The target is the RNase A-like domain of a bacterial CdiA-CT protein from Alphaproteobacteria. Its binding site consisted mainly of β-strands, bordered by loops, and the binder was an antibody Fv.

Target sequence: MMERVRKSQWGNLLAHGGLQRDVSFDSRESANDLVNRTLEINAQRVDEVAPGEKDRAYFTTRFGYRTGREAYITKDGVMYMRNTYGVAIYIVRDRRSSRGYHVQSAFPYNEGD

Starting design: VH: QVQLVQSGAEVKKPGSSVKVSCKASGGSIRKLIISWVRQAPGQGLEWMGWILKFFGMKNYAQKFQGRVIITADESSNTAYMELNSLKSEDTAVYYCAKNKPPDKPVPLGGLSLIFDIWGQGTMVTVSS VL: DIVLTQTPLSLPVSLGDQASISCRSSQSLVNPNGDTYLHWYLQKPGQSPKLLIYKVSNRFSGVPDRFSGSGSGTDFTLKISRVEAEDLGVYFCSQGTFQTPVTFGAGTKLELK

Co-folded model of the target and the binder:
Amino acid sequence: MMERVRKSQWGNLLAHGGLQRDVSFDSRESANDLVNRTLEINAQRVDEVAPGEKDRAYFTTRFGYRTGREAYITKDGVMYMRNTYGVAIYIVRDRRSSRGYHVQSAFPYNEGD
Amino acid sequence: QVQLVQSGAEVKKPGSSVKVSCKASGGSIRKLIISWVRQAPGQGLEWMGWILKFFGMKNYAQKFQGRVIITADESSNTAYMELNSLKSEDTAVYYCAKNKPPDKPVPLGGLSLIFDIWGQGTMVTVSS
Amino acid sequence: DIVLTQTPLSLPVSLGDQASISCRSSQSLVNPNGDTYLHWYLQKPGQSPKLLIYKVSNRFSGVPDRFSGSGSGTDFTLKISRVEAEDLGVYFCSQGTFQTPVTFGAGTKLELK
Repeated sequence: MMERVRKSQWGNLLAHGGLQRDVSFDSRESANDLVNRTLEINAQRVDEVAPGEKDRAYFTTRFGYRTGREAYITKDGVMYMRNTYGVAIYIVRDRRSSRGYHVQSAFPYNEGD
Repeated sequence: QVQLVQSGAEVKKPGSSVKVSCKASGGSIRKLIISWVRQAPGQGLEWMGWILKFFGMKNYAQKFQGRVIITADESSNTAYMELNSLKSEDTAVYYCAKNKPPDKPVPLGGLSLIFDIWGQGTMVTVSS
Repeated sequence: DIVLTQTPLSLPVSLGDQASISCRSSQSLVNPNGDTYLHWYLQKPGQSPKLLIYKVSNRFSGVPDRFSGSGSGTDFTLKISRVEAEDLGVYFCSQGTFQTPVTFGAGTKLELK
């Protein structure tokens, strides 16, 4: 089941993606959709935190389309922007939440870096 | 080889402002991550913030938020640090430093800040 | 902010001694890519700090091999196998990333007995 990111978690998503300006989702709507899809794909890892017994989980998912952009730097100091094709999520157990967890951070991500 | 040369010592009164310059040679200021670090007499090092002109990005230490302004001017190849509302406890040597390039290509989000080249320092004395 | 605690704050030595300086972090300094972001600087009297060792154990260009770094997670050590006069000064550990504030240890003054 797809669930929207809680209202209190939106600040972390946008602040993380915009705070350093090194990664960003394209929009709030795209970020919410990608986060929910990433949570659904990783439902077993999510269930280990709630209702399970783990305090937190970190997981990533690769998509077949662009999830956002990231800044990159080479060993010669050359900088450029590149597309990302994944999402990374960090969740924490939260007994105050009806779901039993909250998303602490979520950002566009490329595995294999 | 990049070098960083800073402006000369300054004596300031409380309540005033200071603007220290850091001129780069051997590389473009636009492509450097420049940090400002200060050291009060007999004390340790305190990071103030950084600028990366290429992406129009800055970050300030929370302690200095609202009082510090870090800028860079491509045409003069110079970074600047301005500290406002000076107090006697702002008496320190102010350094600029550039970040070391990574050993391999990395996303900026995973980049450690490692200061490989430092300016010579600028003494700022705040007294009545 | 991450706190770095150096011990000792003053280290009296004779030339030729071994020296060992500790830096402990309030949080793990290991990043997701497996690198650990703890660095060491030497500030000689009247000079700017100079980079000695980066990412725990990598000697910066021109740093003699009598300097070595070690440690993991939160506990780090800088060692000097045979202290020379040019090694006298204040040693600082440091951490920080593009996303997080840079912090320094309080410094360890290496001085003659």

Residues are numbered sequentially along each chain, not by an antibody scheme; binder residues are labelled VH or VL, and unlabelled ones belong to the target. All structures, and every verdict on whether a mutation strengthened, weakened or maintained binding, were computed rather than measured.

In the starting model, CDR-H3 lay along a target strand, with VH Val106 and VH Leu108 forming backbone-to-backbone hydrogen bonds with Ile73 and Ala71, respectively. In CDR-H2, VH Leu52, VH Phe54 and VH Phe55 gathered around Met79, while CDR-L3 met the loop carrying Gln20 and Asp22.

## Candidate 1: VH P101Q and VH L108M

In CDR-H3, VH Pro101 grazed Lys75 and Gly77, while VH Leu108 rested against Ala71 and Ile73. Replacing both was predicted to be harmless but no improvement, so the starting design stayed. The glutamine leaned on Gly77, and the methionine kept the backbone bond and added Tyr72. Contacts lost elsewhere, with Thr74 and Glu70, may have offset these gains.

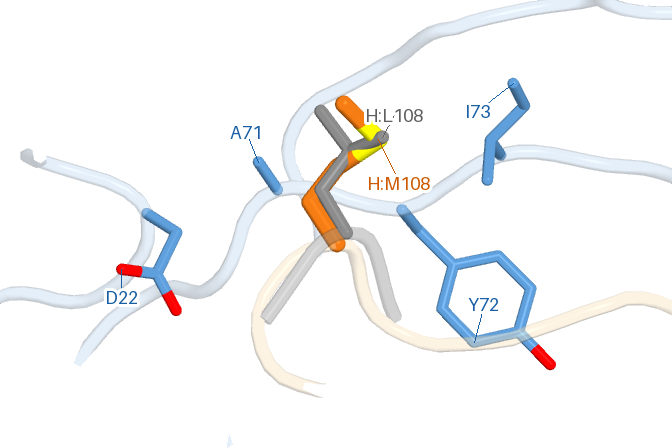
VH L108M, with the old side chain gray, the new one orange, and target Asp22, Ala71, Tyr72 and Ile73 blue. Each close-up shows one of several predicted models, with close polar atoms joined by dashes; the text goes by what most predictions agree on, which may be fewer bonds.

## Candidate 2: VH I33Y and VH G109T

VH Ile33, in CDR-H1, brushed Met79, and VH Gly109, in CDR-H3, made a backbone hydrogen bond to Asp22. This candidate was predicted to bind worse and was dropped. It could not be placed reliably on the target, so crowding by either larger side chain was only a possible explanation.

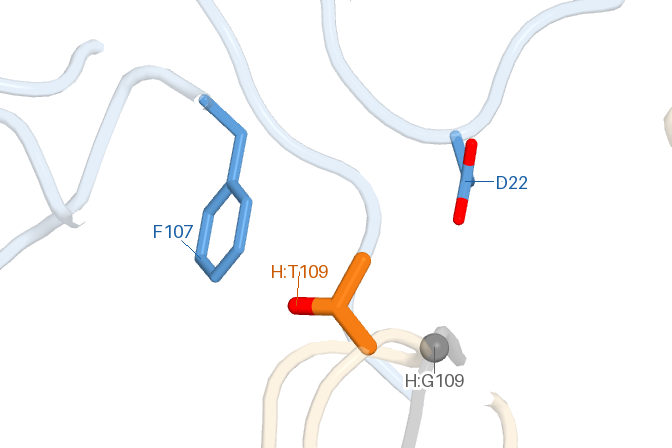
VH G109T with target Asp22 and Phe107.

## Candidate 3: VH K31N

VH Lys31, in CDR-H1, made only glancing contact with Met79. With asparagine there, predicted affinity rose, and this became the best design so far. The new residue merely skimmed Gly77 and Met79, but the antibody shifted, bringing VH Ile33 against Met79 and VH Pro101 against Gly77. The shorter, uncharged side chain probably helped indirectly, by letting nearby residues settle.

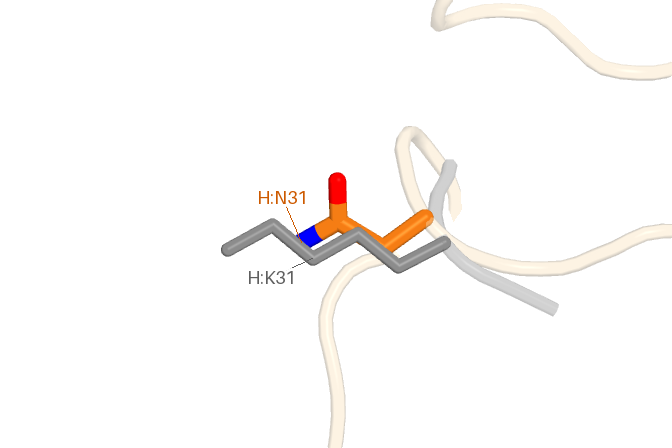
VH K31N, with no target residue near enough to be drawn.

## Candidate 4: VH G109N

Asparagine replaced VH Gly109, whose backbone bonded to Asp22. Predicted affinity held about level, and the mutation was not kept. The binder moved, the asparagine met Val23, and VL Phe98 gained contact with Asp22, but the hydrogen bond disappeared, apparently an even trade.

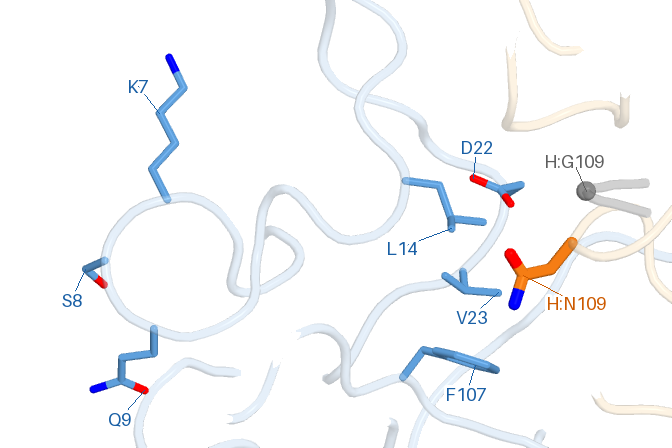
VH G109N among target residues including Asp22, Val23 and Phe107.

## Candidate 5: VH P107K and VH L108W

VH Pro107 lay against Tyr72, and VH Leu108 paired with the Ala71 backbone while touching Ala71 and Ile73. Predicted affinity fell sharply, and the pair was discarded. No dependable binding arrangement emerged. Losing proline's rigidity, adding tryptophan's bulk, or both could have disrupted the strand pairing.

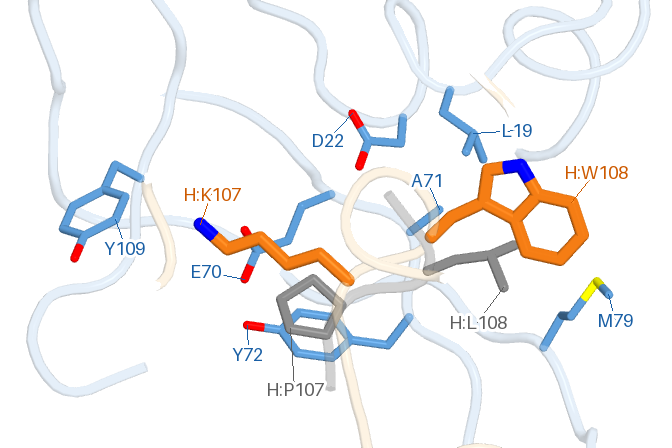
VH P107K and VH L108W with target residues including Glu70, Ala71, Tyr72 and Met79.

## Candidate 6: VH P105R and VH L108Y

These mutations replaced VH Pro105, which sat against Tyr72 and Thr74, and the same leucine beside Ala71 and Ile73. The candidate came out far behind in the prediction and was dropped, with no trustworthy model of its complex. Two large losses involving aromatic rings at VH 108 suggested limited room there, although neither ring was tested alone.

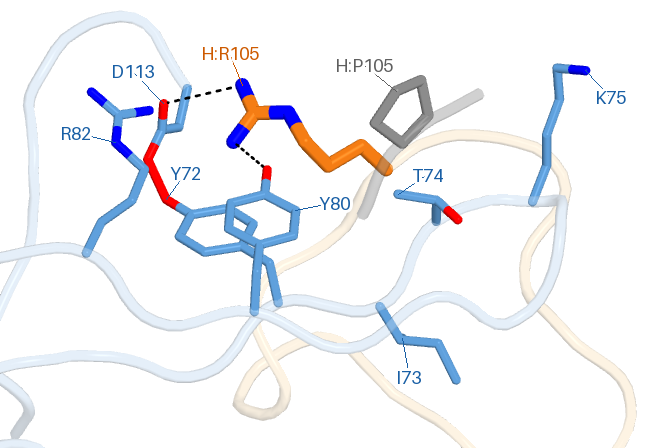
VH P105R with target residues including Tyr72, Ile73, Thr74 and Lys75.

## Candidate 7: VH P105G and VL T100I

VH Pro105 touched Tyr72 and Thr74, whereas VL Thr100, in CDR-L3, had no lasting target contact. The pair was predicted to be helpful and joined VH K31N in the best design so far. The glycine formed a backbone hydrogen bond to Tyr72, while the isoleucine stayed unengaged. VL Pro32 reached Tyr58, and the two contacts gained in candidate 3 faded. Glycine's flexibility plausibly let the backbone approach the strand, though this comparison could not separate the mutations.

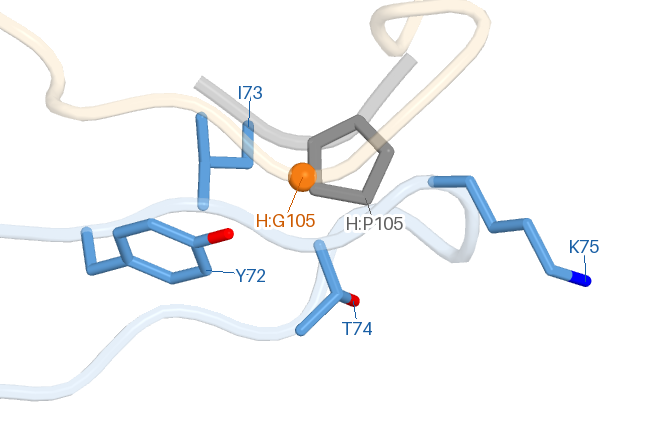
VH P105G with target Tyr72, Ile73, Thr74 and Lys75.

## Candidate 8: VH P107H and VL Q99M

VH Pro107 now contacted Glu70, Tyr72 and Asp113, and VL Gln99, in CDR-L3, touched Leu19 and hydrogen-bonded to Asp22. Predicted affinity decreased, so neither mutation was kept. The histidine bonded to Asp22 and retained Glu70 but left Tyr72 and Asp113. The methionine, lacking glutamine's polar amide, made no stable contact. Either loss could have been responsible.

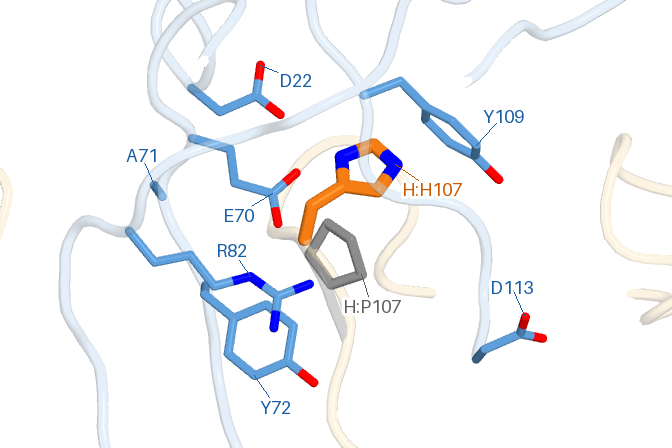
VH P107H with target residues including Asp22, Glu70, Tyr72 and Asp113.

## Candidate 9: VH G109N

This mutation recurred on the updated design, where VH Gly109 still bonded to Asp22. It came out about even in the prediction and was set aside. Again, contact with Val23 replaced the hydrogen bond, and the two seemed to balance.

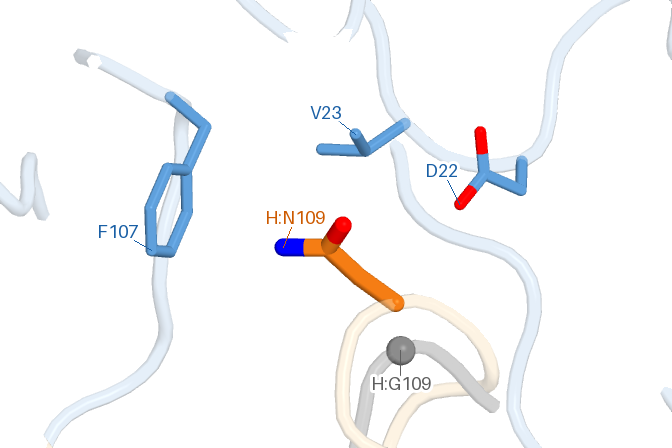
VH G109N with target Asp22, Val23 and Phe107.

## Candidate 10: VH V106R and VH G109N

VH Val106 paired with the Ile73 backbone, and VH Gly109 bonded to Asp22. The double mutant was predicted to bind better and became the best design so far. The arginine preserved the pairing and added a backbone hydrogen bond to Tyr72, the asparagine held both Asp22 and Val23, and VH Met57 gained Gln20. Since VH G109N alone had changed little, the benefit probably came from the arginine, by itself or together with the asparagine.

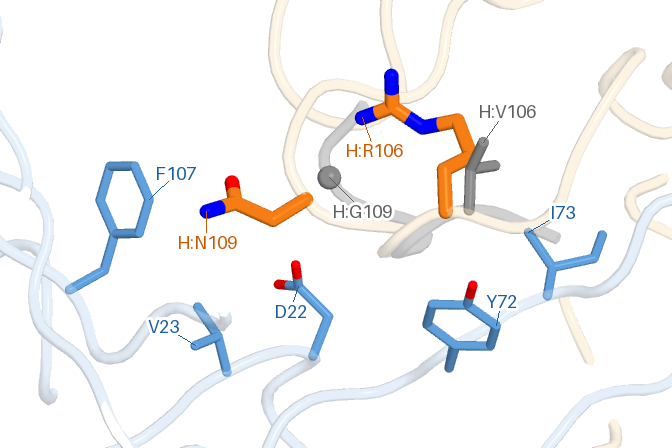
VH V106R and VH G109N with target Asp22, Val23, Tyr72, Ile73 and Phe107.

## Candidate 11: VH K58T and VH N109S

VH Lys58, in CDR-H2, had no consistent target partner, while VH Asn109 engaged Asp22 and Val23. The mutations were predicted to be harmful and were discarded. The threonine only brushed Gly17 and Gly18, and the serine lost Val23 and the hydrogen bond, scarcely reaching Asp22. The shorter serine was therefore the likelier cause.

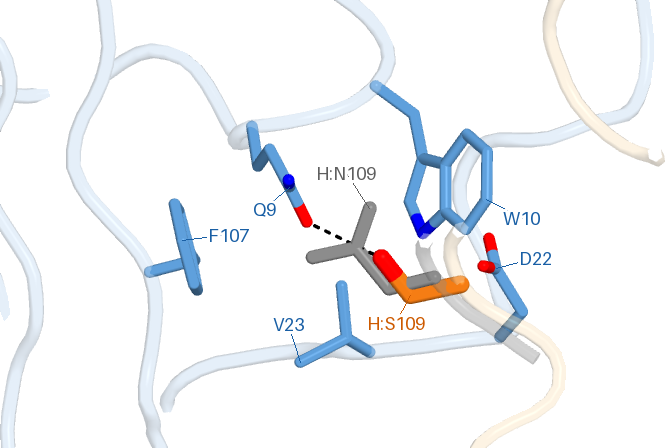
VH N109S with target residues including Asp22, Val23 and Phe107.

## Candidate 12: VH K58T and VH K104R

VH Lys58 lay outside the interface, and VH Lys104, in CDR-H3, just grazed Lys75. Predicted affinity hardly moved, leaving the best design so far unchanged. The threonine found no regular partner, and the arginine, still positively charged, only skimmed Ile73 and Lys75. This strengthened the case against the serine in candidate 11.

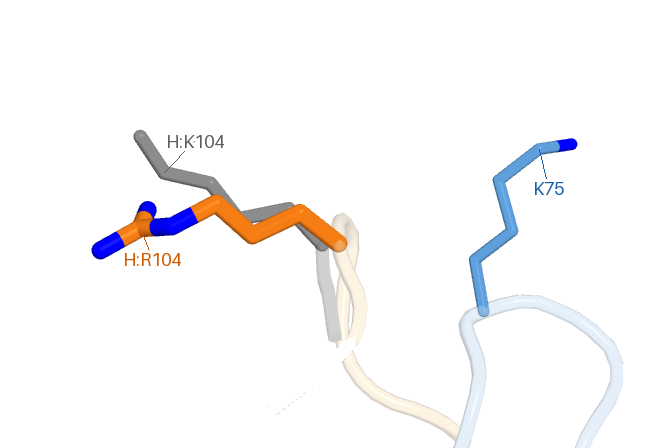
VH K104R with target Lys75.

## Candidate 13: VH K58N

Here the unengaged VH Lys58 was changed alone. The mutation was predicted to be harmless but was not carried forward. Asparagine also made no persistent contact, suggesting that the charge at this position mattered little.

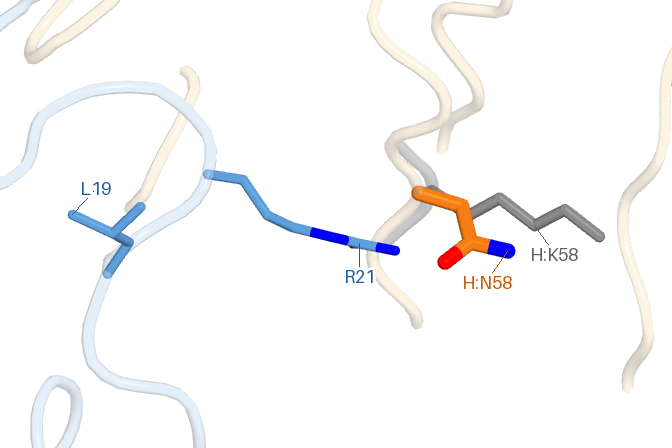
VH K58N with target Leu19 and Arg21.

## Candidate 14: VH R106F and VL P32F

VH Arg106 had backbone bonds to Tyr72 and Ile73, and VL Pro32, in CDR-L1, touched Tyr58. The candidate roughly tied in the prediction and was not adopted. VL Phe32 spread across Tyr58, Phe107 and Tyr109. VH Phe106 kept the Ile73 pairing but lost the Tyr72 bond, and VH Pro107 left Glu70. The added aromatic contact may have compensated for those losses.

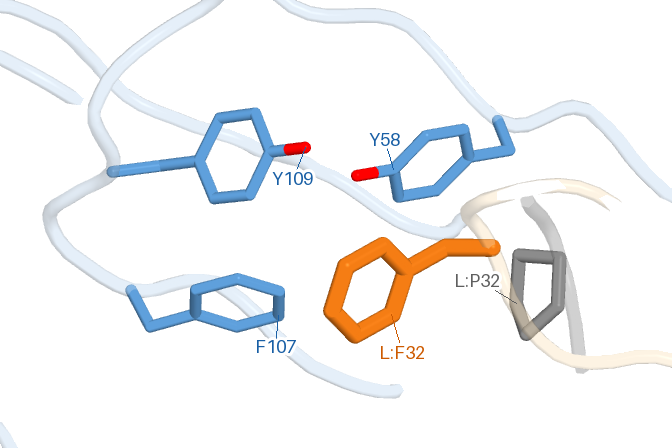
VL P32F with target Tyr58, Phe107 and Tyr109.

## Candidate 15: VH F55V and VH R106F

VH Phe55 covered Ala71, Met79, Tyr80 and Met81, while VH Arg106 bonded to Tyr72 and Ile73. Predicted affinity stayed similar, and neither mutation was retained. The valine touched Arg21 instead, but VH Phe54 took up Tyr80 and Met81, and VH Leu108 reached Met79, so neighbours apparently covered the vacated hydrophobic patch. VH Phe106 kept only the Ile73 pairing. Contacts with Gln20 and Glu70 also went, as did the bond from VH Asn109 to Asp22; why these losses cost so little was unclear.

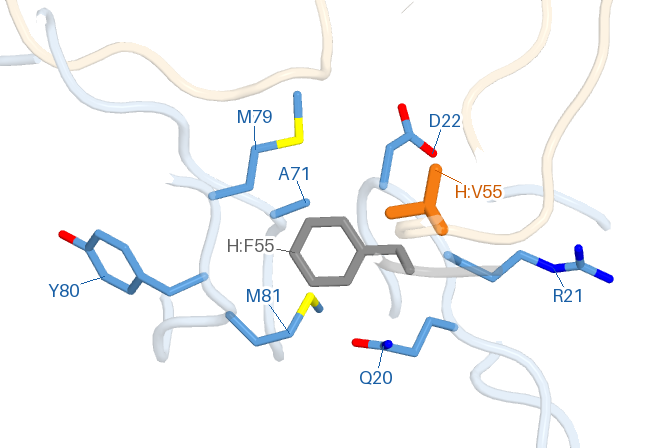
VH F55V with target residues including Arg21, Ala71, Met79, Tyr80 and Met81.

## Candidate 16: VH G105V

Valine replaced VH Gly105, whose backbone bonded to Tyr72. This candidate came out behind in the prediction and was dropped. Like the original proline, valine rested on Tyr72 and Thr74, but the bonds from VH 105 and VH 106 to Tyr72 vanished, and new contacts elsewhere did not compensate. A side chain here probably kept the backbone from the strand, supporting glycine's role in candidate 7.

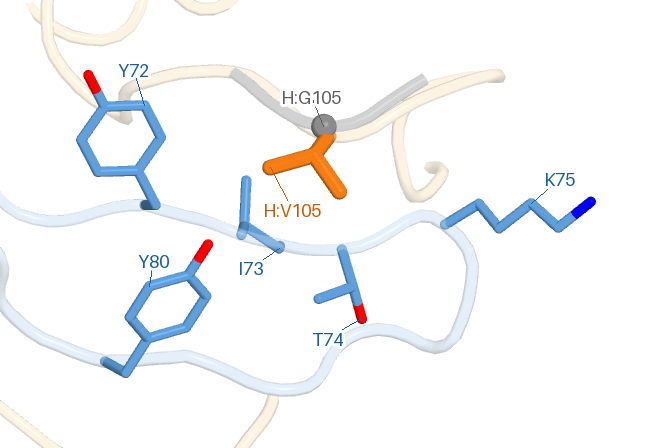
VH G105V with target Tyr72, Ile73, Thr74, Lys75 and Tyr80.

## The resulting design

Candidate 10 was the best overall, carrying VH K31N, VH P105G, VH V106R, VH G109N and VL T100I. It was predicted to bind far better than the starting design, with moderate confidence in its modelled interface.

Final design: VH: QVQLVQSGAEVKKPGSSVKVSCKASGGSIRNLIISWVRQAPGQGLEWMGWILKFFGMKNYAQKFQGRVIITADESSNTAYMELNSLKSEDTAVYYCAKNKPPDKGRPLNGLSLIFDIWGQGTMVTVSS VL: DIVLTQTPLSLPVSLGDQASISCRSSQSLVNPNGDTYLHWYLQKPGQSPKLLIYKVSNRFSGVPDRFSGSGSGTDFTLKISRVEAEDLGVYFCSQGTFQIPVTFGAGTKLELK

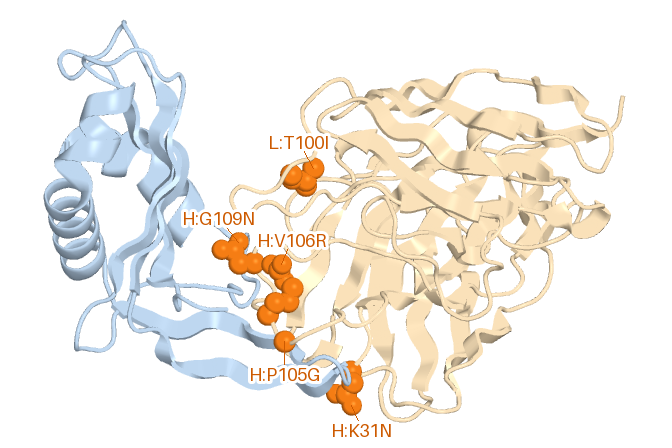
The whole final complex, with the target pale blue, the binder pale orange and the side chains that differ from the start as orange spheres.

## What this target wants from a binder

The predictions favored a CDR-H3 running along the strand from Ala71 to Ile73, anchored by the backbones of VH 106 and VH 108. They preferred glycine at VH 105, in a loop with proline at VH 107 and a non-aromatic hydrophobic residue, leucine or methionine, at VH 108. Arginine at VH 106 helped alongside asparagine at VH 109, although phenylalanine was tolerated at VH 106 in paired mutations, so positive charge did not appear essential.

Around that core, the favored designs covered Met79 with hydrophobic side chains at VH 52, 54 and 55, with some latitude at the last, and offered Asp22 hydrogen bonds from VH 109 and VL Gln99. At the rim, neutral asparagine outperformed lysine at VH 31.

The predictions argued against valine at VH 105 and, less directly, serine at VH 109. The largest losses accompanied aromatic rings at VH 108, and losses also accompanied replacement of VH Pro107 or VL Gln99, and VH I33Y with VH G109T. These are best avoided too, though each was tested only alongside another mutation.